The target is the THUMP domain of the probable tRNA sulfurtransferase from Thermococcus kodakarensis.

Target sequence: REATEVLTRVFGIVSLSPAMEVDAELEKINKTALKLFRKKKRELNLEKPKFRVTARRITKEFPLKSPEIQAKVGEYILENEESEVNLHEYDIEVGVELMEGKAYIFVDK

Starting minibinder sequence: SRELRRILRDAIKVIARFERRIFPEGGRYELTVLIVFREPGERAPGGLPPIRIVINIRNASSVDDRAIEEFKNAFRELMLSYGYAATVKHRVEN

All the structures and binding effects described here are predicted by computer; none is measured in a laboratory.

## Position 34

What happens on changing the binder's leucine 34 to glutamine? This leucine sits in the first strand, against the target's Tyr104 and Phe106.

Predicted affinity falls sharply, and no reliable complex emerges. A polar amide is probably a poor substitute for hydrocarbon beside these aromatic rings. The starting design remains the parent, the best design so far, from which each variant is made and against which it is ranked.

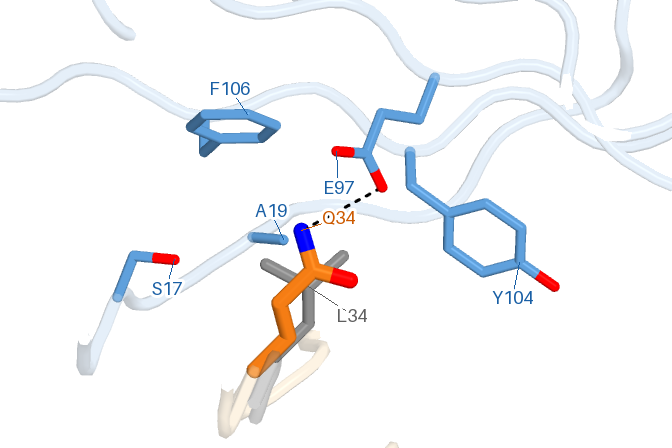
Leucine 34 to glutamine, with the old side chain in gray, the new one in orange and target residues, including Tyr104 and Phe106, in blue. These views use one predicted model apiece and draw its polar contacts as dashes; only those that persist from model to model count as bonds in the text.

## Positions 20, 28 and 39

How does the binder respond to arginine 20 to tyrosine, arginine 28 to tryptophan and glutamate 39 to tryptophan? Its Arg20, in the first helix, grazes target Val6. In its loops, Arg28 has no consistent partner and Glu39 brushes target Met20.

The variant is predicted to bind far worse. It has no dependable placement on the target, and the faint original contacts do not explain why.

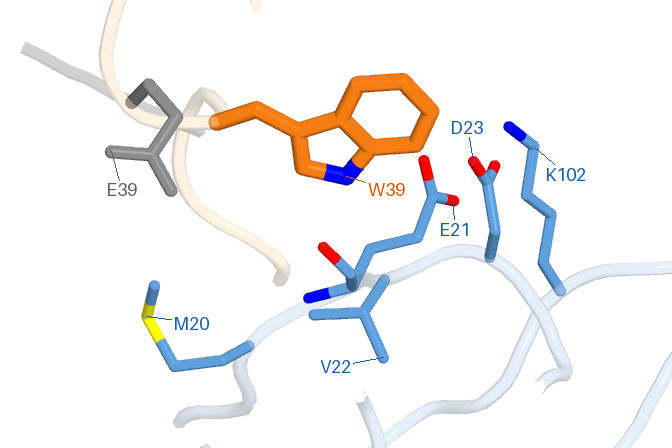
Glutamate 39 to tryptophan, with target Met20, Glu21 and Lys102.

## Positions 28 and 36

Do two conservative substitutions, arginine 28 to lysine and valine 36 to isoleucine, matter? The loop arginine makes no lasting contact, while the first-strand valine rests on target Ala19, Glu21 and Tyr104.

Together they bring a large predicted loss. Binder Lys28 reaches target Val10, but Ile36 loses target Ala19, and the binder's Leu4, Ile12 and Leu34 also give up packing. The larger side chain at 36 may fit poorly, though its effect is not isolated.

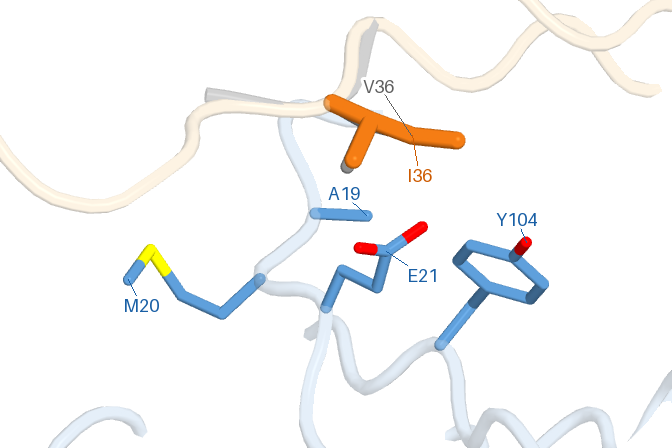
Valine 36 to isoleucine, with target Ala19, Glu21 and Tyr104.

## Positions 26 and 32

What about glycine 26 to glutamate with threonine 32 to asparagine? The loop glycine skims target Arg9, and the first-strand threonine lightly touches target Ser15, Arg56 and Glu97.

Predicted binding is reduced. Binder Glu26 forms a salt bridge with target Arg9, and Asn32 hydrogen-bonds to target Ser15. However, the new glutamate also approaches the target's negative Glu5, and binder Gly27 loses its backbone hydrogen bond to target Gly12. These costs may outweigh the new bonds.

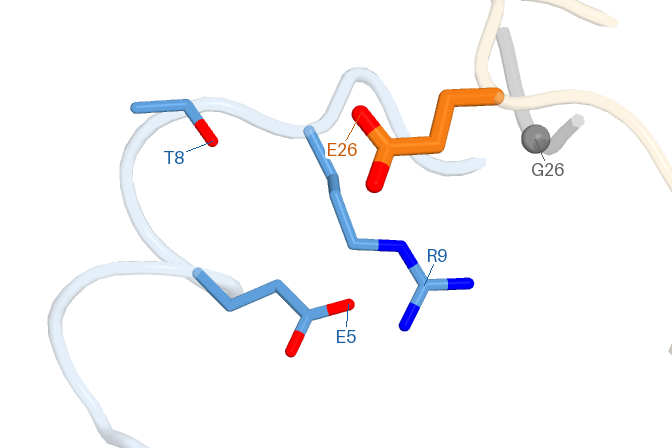
Glycine 26 to glutamate, with target Glu5, Thr8 and Arg9.

## Positions 26, 35 and 54

What comes of glycine 26 to tyrosine, isoleucine 35 to threonine and valine 54 to tyrosine? The glycine lies at the edge of target Arg9. The first-strand isoleucine contacts target Leu16 and pairs its backbone with Ser17 and Ala19, while the second-strand valine meets target Tyr104.

Predicted affinity falls steeply, leaving no credible binding arrangement. Added bulk at 26 or 54, or polarity at 35, could be responsible.

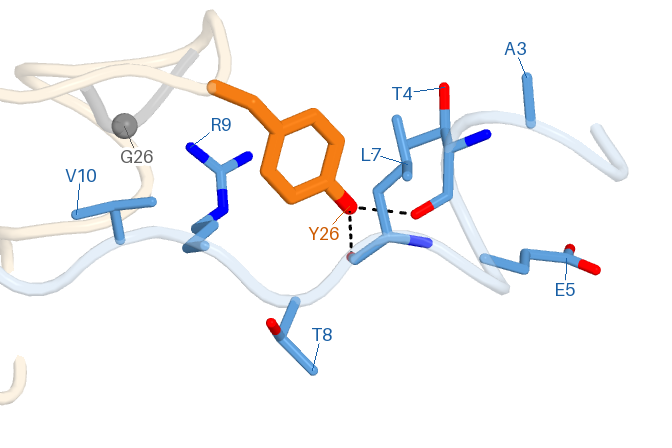
Glycine 26 to tyrosine, with target Glu5, Thr8 and Arg9.

## Position 35

What does isoleucine 35 to glutamine do alone? The original residue lies against target Leu16, its backbone bonded to target Ser17 and Ala19.

The substitution is predicted to be very harmful, and the binder no longer docks convincingly. Glutamine has the same backbone groups, so the likely loss is the hydrophobic, beta-branched side chain, a type that favors strand geometry.

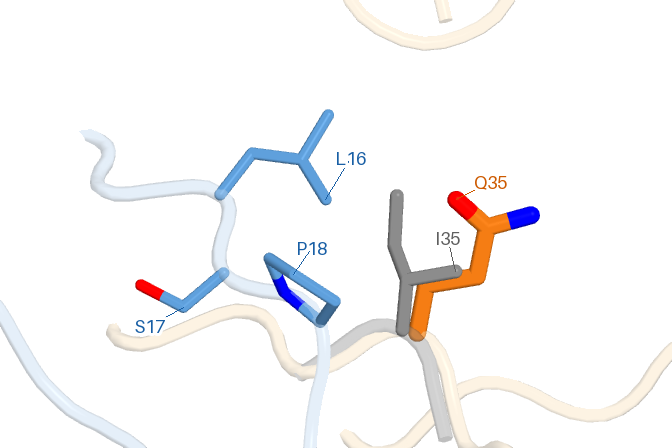
Isoleucine 35 to glutamine, with target Leu16, Ser17 and Pro18.

## Positions 12, 38 and 93

How do isoleucine 12 to alanine, arginine 38 to proline and glutamate 93 to valine fare together? The helix isoleucine touches target Leu16. The loop arginine forms a salt bridge with target Glu21, as the third-strand glutamate does with target Arg56.

Predicted affinity rises greatly, and this variant becomes the parent. Yet binder Ala12 only grazes target Leu16, Pro38 has no stable partner, and Val93 just reaches target Ile58. Binder Phe37 also loses its backbone bond to target Ala19. The contacts do not explain the gain, and no single substitution can take the credit.

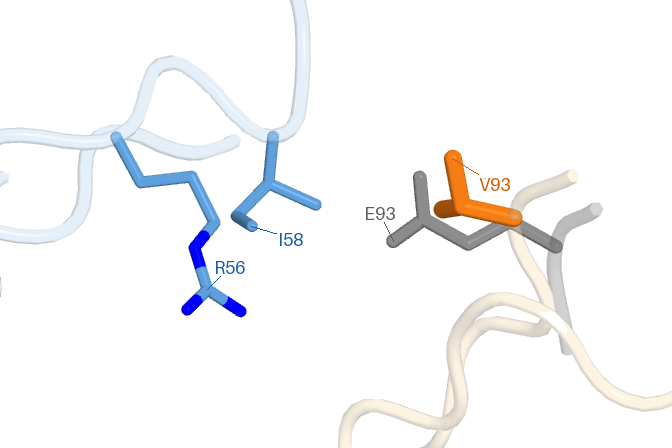
Glutamate 93 to valine, with target Arg56 and Ile58.

## Positions 37 and 89

What follows from phenylalanine 37 to proline and lysine 89 to isoleucine? The loop phenylalanine leans on target Pro18, while the third-strand lysine contacts target Met99 and pairs with the charge of target Glu100.

Predicted binding is essentially unchanged, so the parent stays. The proline brushes target Ala19, and the isoleucine skims target Met99 and Tyr104. New contacts elsewhere, including binder Leu4 against target Pro18, may compensate.

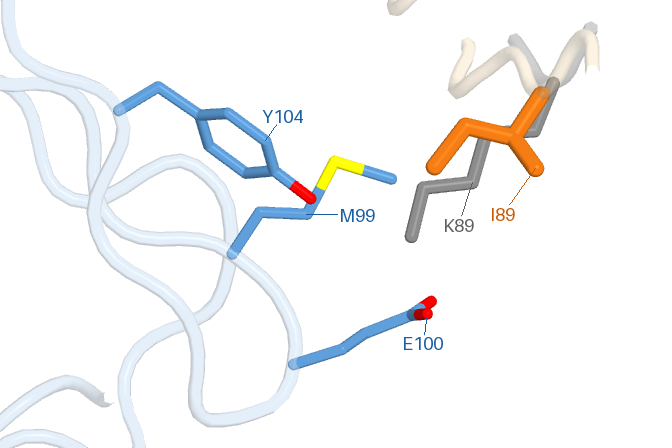
Lysine 89 to isoleucine, with target Met99, Glu100 and Tyr104.

## Positions 33 and 58

What is the effect of valine 33 to lysine plus arginine 58 to tryptophan? The first-strand valine touches target Leu16 and makes backbone bonds to Ser15 and Ser17. The second-strand arginine lies against the target's similarly charged Arg56.

The predicted loss is large. Binder Trp58 contacts target Arg56 and Ile58, and Lys33 still meets target Leu16, but the binder shifts, pulling its Leu8 and Ala11 off that leucine. A charge in this hydrophobic cluster is a plausible cause, although the tryptophan may contribute.

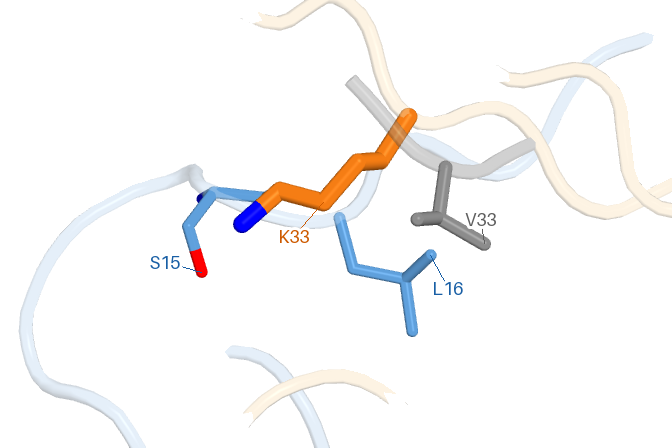
Valine 33 to lysine, with target Ser15 and Leu16 and the old binder overlaid on the new pose.

## Positions 29 and 31

How does the first strand take tyrosine 29 to asparagine and leucine 31 to arginine? Both original residues bond to the backbone of target Ile13. The tyrosine also covers target Gly12, while the leucine touches target Val14 and bonds to Ser15.

Predicted binding is greatly reduced. Both positions lose their backbone pairing with target Ile13, although the arginine lies against it and the asparagine's backbone bonds to target Arg56. The more polar side chains appear to disturb this end of the strand pairing.

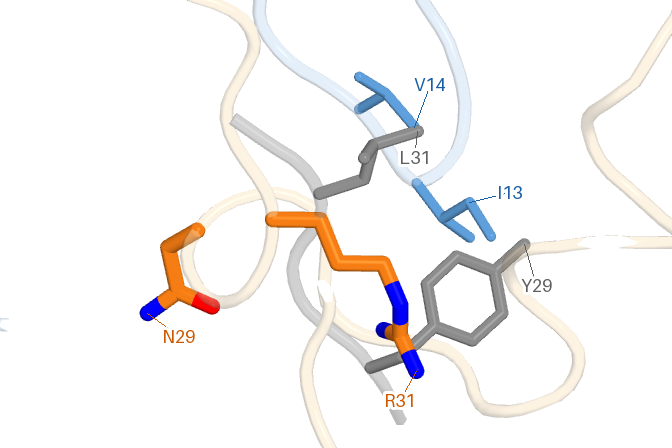
Leucine 31 to arginine and tyrosine 29 to asparagine, with target Ile13 and Val14 and the old binder overlaid on the new pose.

## Positions 35 and 52

Do isoleucine 35 to valine and arginine 52 to lysine make a difference? The isoleucine contacts target Leu16 and pairs with Ser17 and Ala19; the second-strand arginine forms a salt bridge with target Glu21.

There is a slight predicted gain, and both substitutions are carried forward. The lysine keeps the salt bridge and adds packing against target Glu21. The valine keeps the backbone bonds but no longer packs against target Leu16, suggesting that a hydrophobic, strand-favoring residue matters more here than that particular contact.

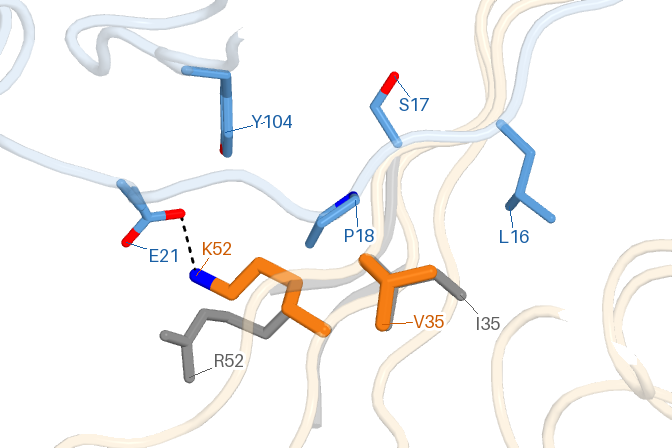
Isoleucine 35 to valine and arginine 52 to lysine, with target Leu16, Ser17, Glu21 and Tyr104.

## Position 58

What happens with arginine 58 to histidine alone? In the parent, this arginine rests against target Arg56, putting positive charges close together.

The variant is predicted to bind better and becomes the parent. Histidine preserves the packing against target Arg56, and binder Phe37 gains contact with target Pro18. Being mostly neutral, histidine probably eases repulsion in this setting.

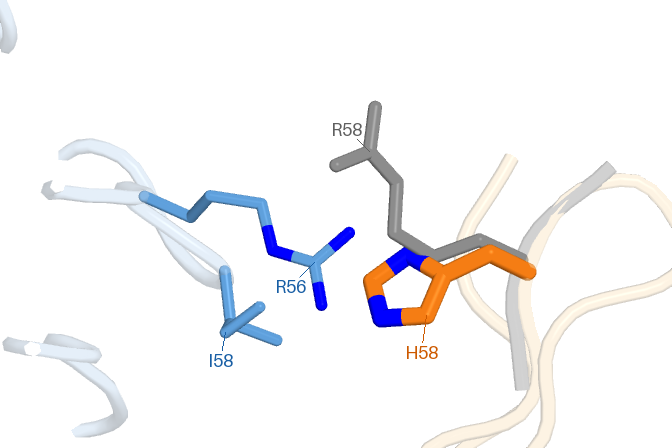
Arginine 58 to histidine, with target Arg56 and Ile58.

## Positions 31, 56 and 93

Where do leucine 31 to histidine, asparagine 56 to tryptophan and valine 93 to methionine lead? The leucine sits on target Val14 within the paired strand. The second-strand asparagine lightly touches target Ile58, Glu97 and Met99, and the valine grazes target Ile58.

The combination is predicted to be very harmful, with no trustworthy complex to inspect. Polarity at 31 may be to blame, but so may crowding from the larger residues.

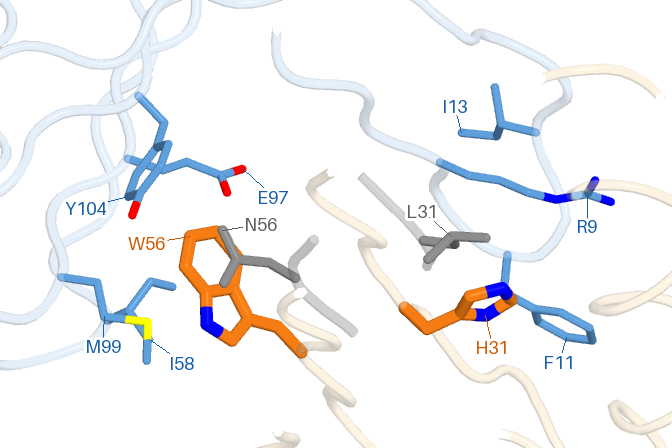
Asparagine 56 to tryptophan and leucine 31 to histidine, with target Ile13, Ile58, Glu97 and Met99.

## Positions 31 and 36

What if the first strand gains aromatic rings, through leucine 31 to tyrosine and valine 36 to tryptophan? The leucine contacts target Val14, and the valine contacts target Ala19 and Tyr104.

Predicted affinity falls a long way, and the binder's placement becomes uncertain. Either ring may be too large to let the strands lie together.

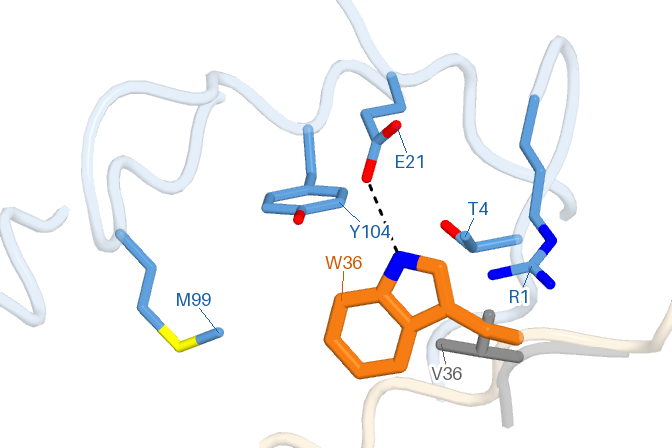
Valine 36 to tryptophan, with target Glu21, Met99 and Tyr104 and the old binder overlaid on the new pose.

## Positions 12 and 31

How about alanine 12 to tyrosine with leucine 31 to glycine? The helix alanine hardly reaches target Leu16, while the leucine covers target Val14 and bonds to the backbone of Ile13 and Ser15.

This variant is predicted to bind much worse. The tyrosine meets target Leu16, and the glycine retains the backbone bonds but loses target Val14. Every variant replacing binder Leu31 fares badly, which suggests that its side chain matters, though none changes it alone.

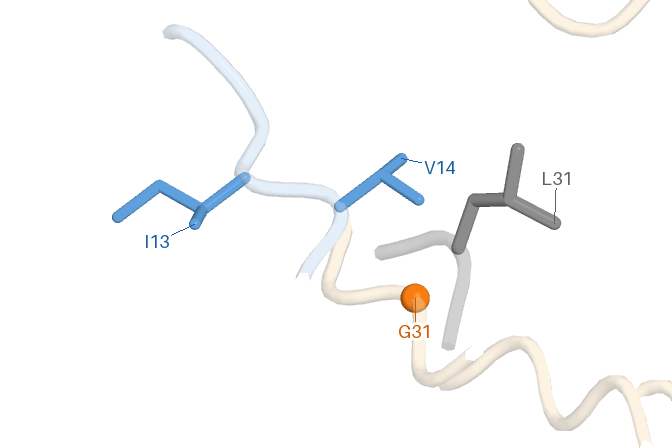
Leucine 31 to glycine, with target Ile13 and Val14.

## Positions 37 and 89 revisited

What do phenylalanine 37 to proline and lysine 89 to isoleucine do in the current parent? Here the phenylalanine touches target Pro18, and the lysine forms a salt bridge with target Glu100.

The pair is predicted to be harmless but offers no clear gain, and is not kept. The proline skims target Ala19, the isoleucine settles against target Met99, and binder Arg91 also loses its bridge to target Glu100. New packing may offset the lost charge pairing.

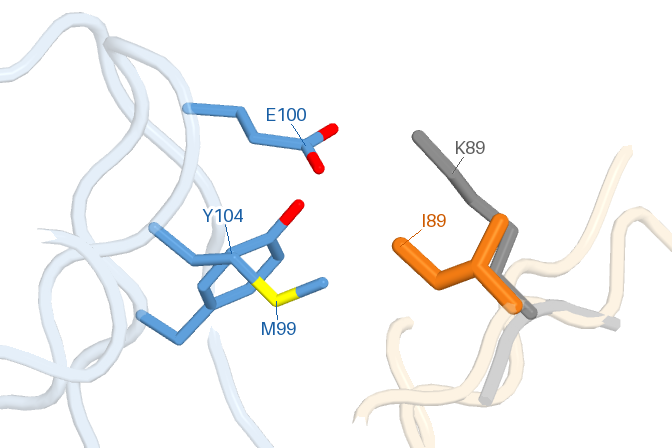
Lysine 89 to isoleucine, with target Met99, Glu100 and Tyr104.

## Positions 8, 56 and 58

What results from leucine 8 to methionine, asparagine 56 to valine and histidine 58 to phenylalanine? The helix leucine contacts target Leu16 and Pro18, the asparagine brushes target Ile58, Glu97 and Met99, and the histidine meets target Arg56.

Predicted binding is about the same, and the parent is retained. The methionine adds target Ser17, while the valine and phenylalanine both reach target Ile58. Extra contacts need not mean higher predicted affinity.

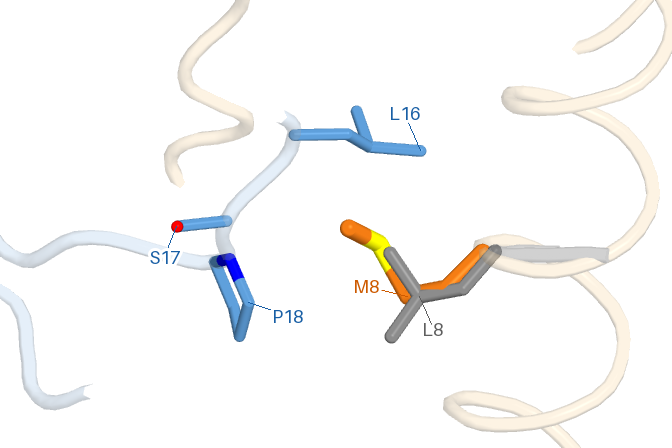
Leucine 8 to methionine, with target Leu16, Ser17 and Pro18.

## Positions 56 and 58

How does asparagine 56 to isoleucine combine with histidine 58 to arginine? The asparagine makes only glancing contact with target Ile58, Glu97 and Met99, and the histidine rests on target Arg56.

Predicted affinity rises slightly, making this the parent. The isoleucine nestles against target Ile58 and Glu97. The restored arginine again sits near target Arg56, but now forms a salt bridge with target Glu97. That bridge and the neighboring packing may outweigh the repulsion that histidine seems to relieve.

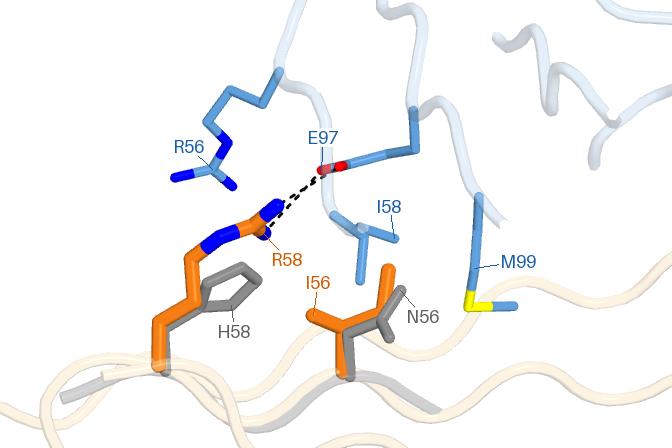
Histidine 58 to arginine and asparagine 56 to isoleucine, with target Arg56, Ile58, Glu97 and Met99.

## Positions 28 and 37

Do the loop substitutions arginine 28 to lysine and phenylalanine 37 to proline alter the ranking? In this parent, the arginine grazes target Phe11 and Gly12, and the phenylalanine grazes target Pro18 and Ala19.

Predicted binding is effectively unchanged, and neither is kept. The lysine just reaches target Phe11 and the proline target Ala19, consistent with both positions being peripheral.

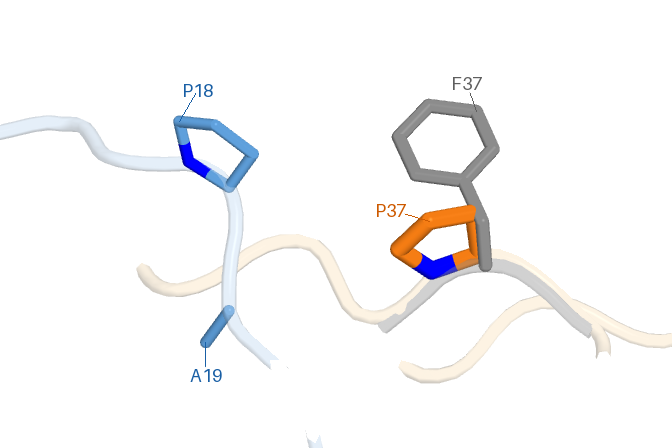
Phenylalanine 37 to proline, with target Pro18 and Ala19.

## What the predictions favor

The best design overall is the variant with binder Ile56 and Arg58, which is predicted to bind far better than the start. It also carries Ala12, Val35, Pro38, Lys52 and Val93.

Final sequence: SRELRRILRDAAKVIARFERRIFPEGGRYELTVLVVFPEPGERAPGGLPPIKIVIIIRNASSVDDRAIEEFKNAFRELMLSYGYAATVKHRVVN

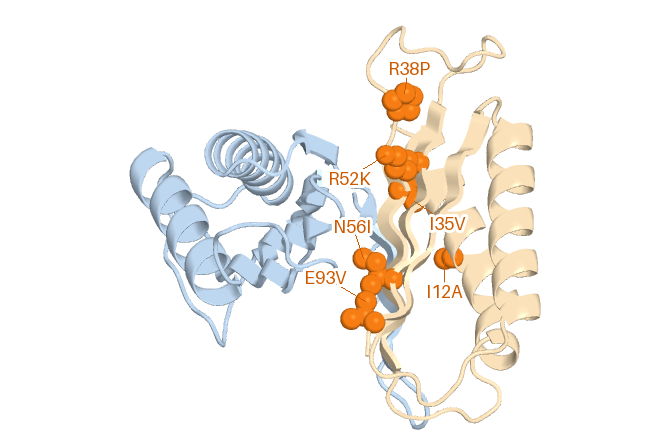
The whole final complex, with the target in pale blue, the binder in pale orange and side chains that differ from the start as orange spheres.

The predictions favor a binder strand that pairs with the target backbone from Ile13 to Ala19, using moderately sized hydrophobic side chains. Binder Leu31 covers target Val14, Val33 meets target Leu16, Leu34 rests on target Tyr104 and Phe106, and Val36 fits against target Ala19 and Tyr104. Valine or isoleucine suits binder position 35. The binder's Leu8, Ala11 and Ile15 close over target Leu16 from the helix, and its Val54 and Ile56 extend the packing to target Tyr104 and Ile58.

Around this core, the modelled charges are largely complementary: binder Lys52 pairs with target Glu21, Arg58 with target Glu97, Lys89 and Arg91 with target Glu100, and Glu30 with target Arg56. Individual salt bridges can be dispensable, however, since the largest predicted gain comes with the loss of some. Binder positions 37 and 89 tolerate the substitutions tried, and the preference at 58 seems to depend on its neighbors.

Above all, the predictions favor keeping polar, charged and bulky aromatic residues out of the first strand's aliphatic positions, and leaving the leucine at binder position 31 in place.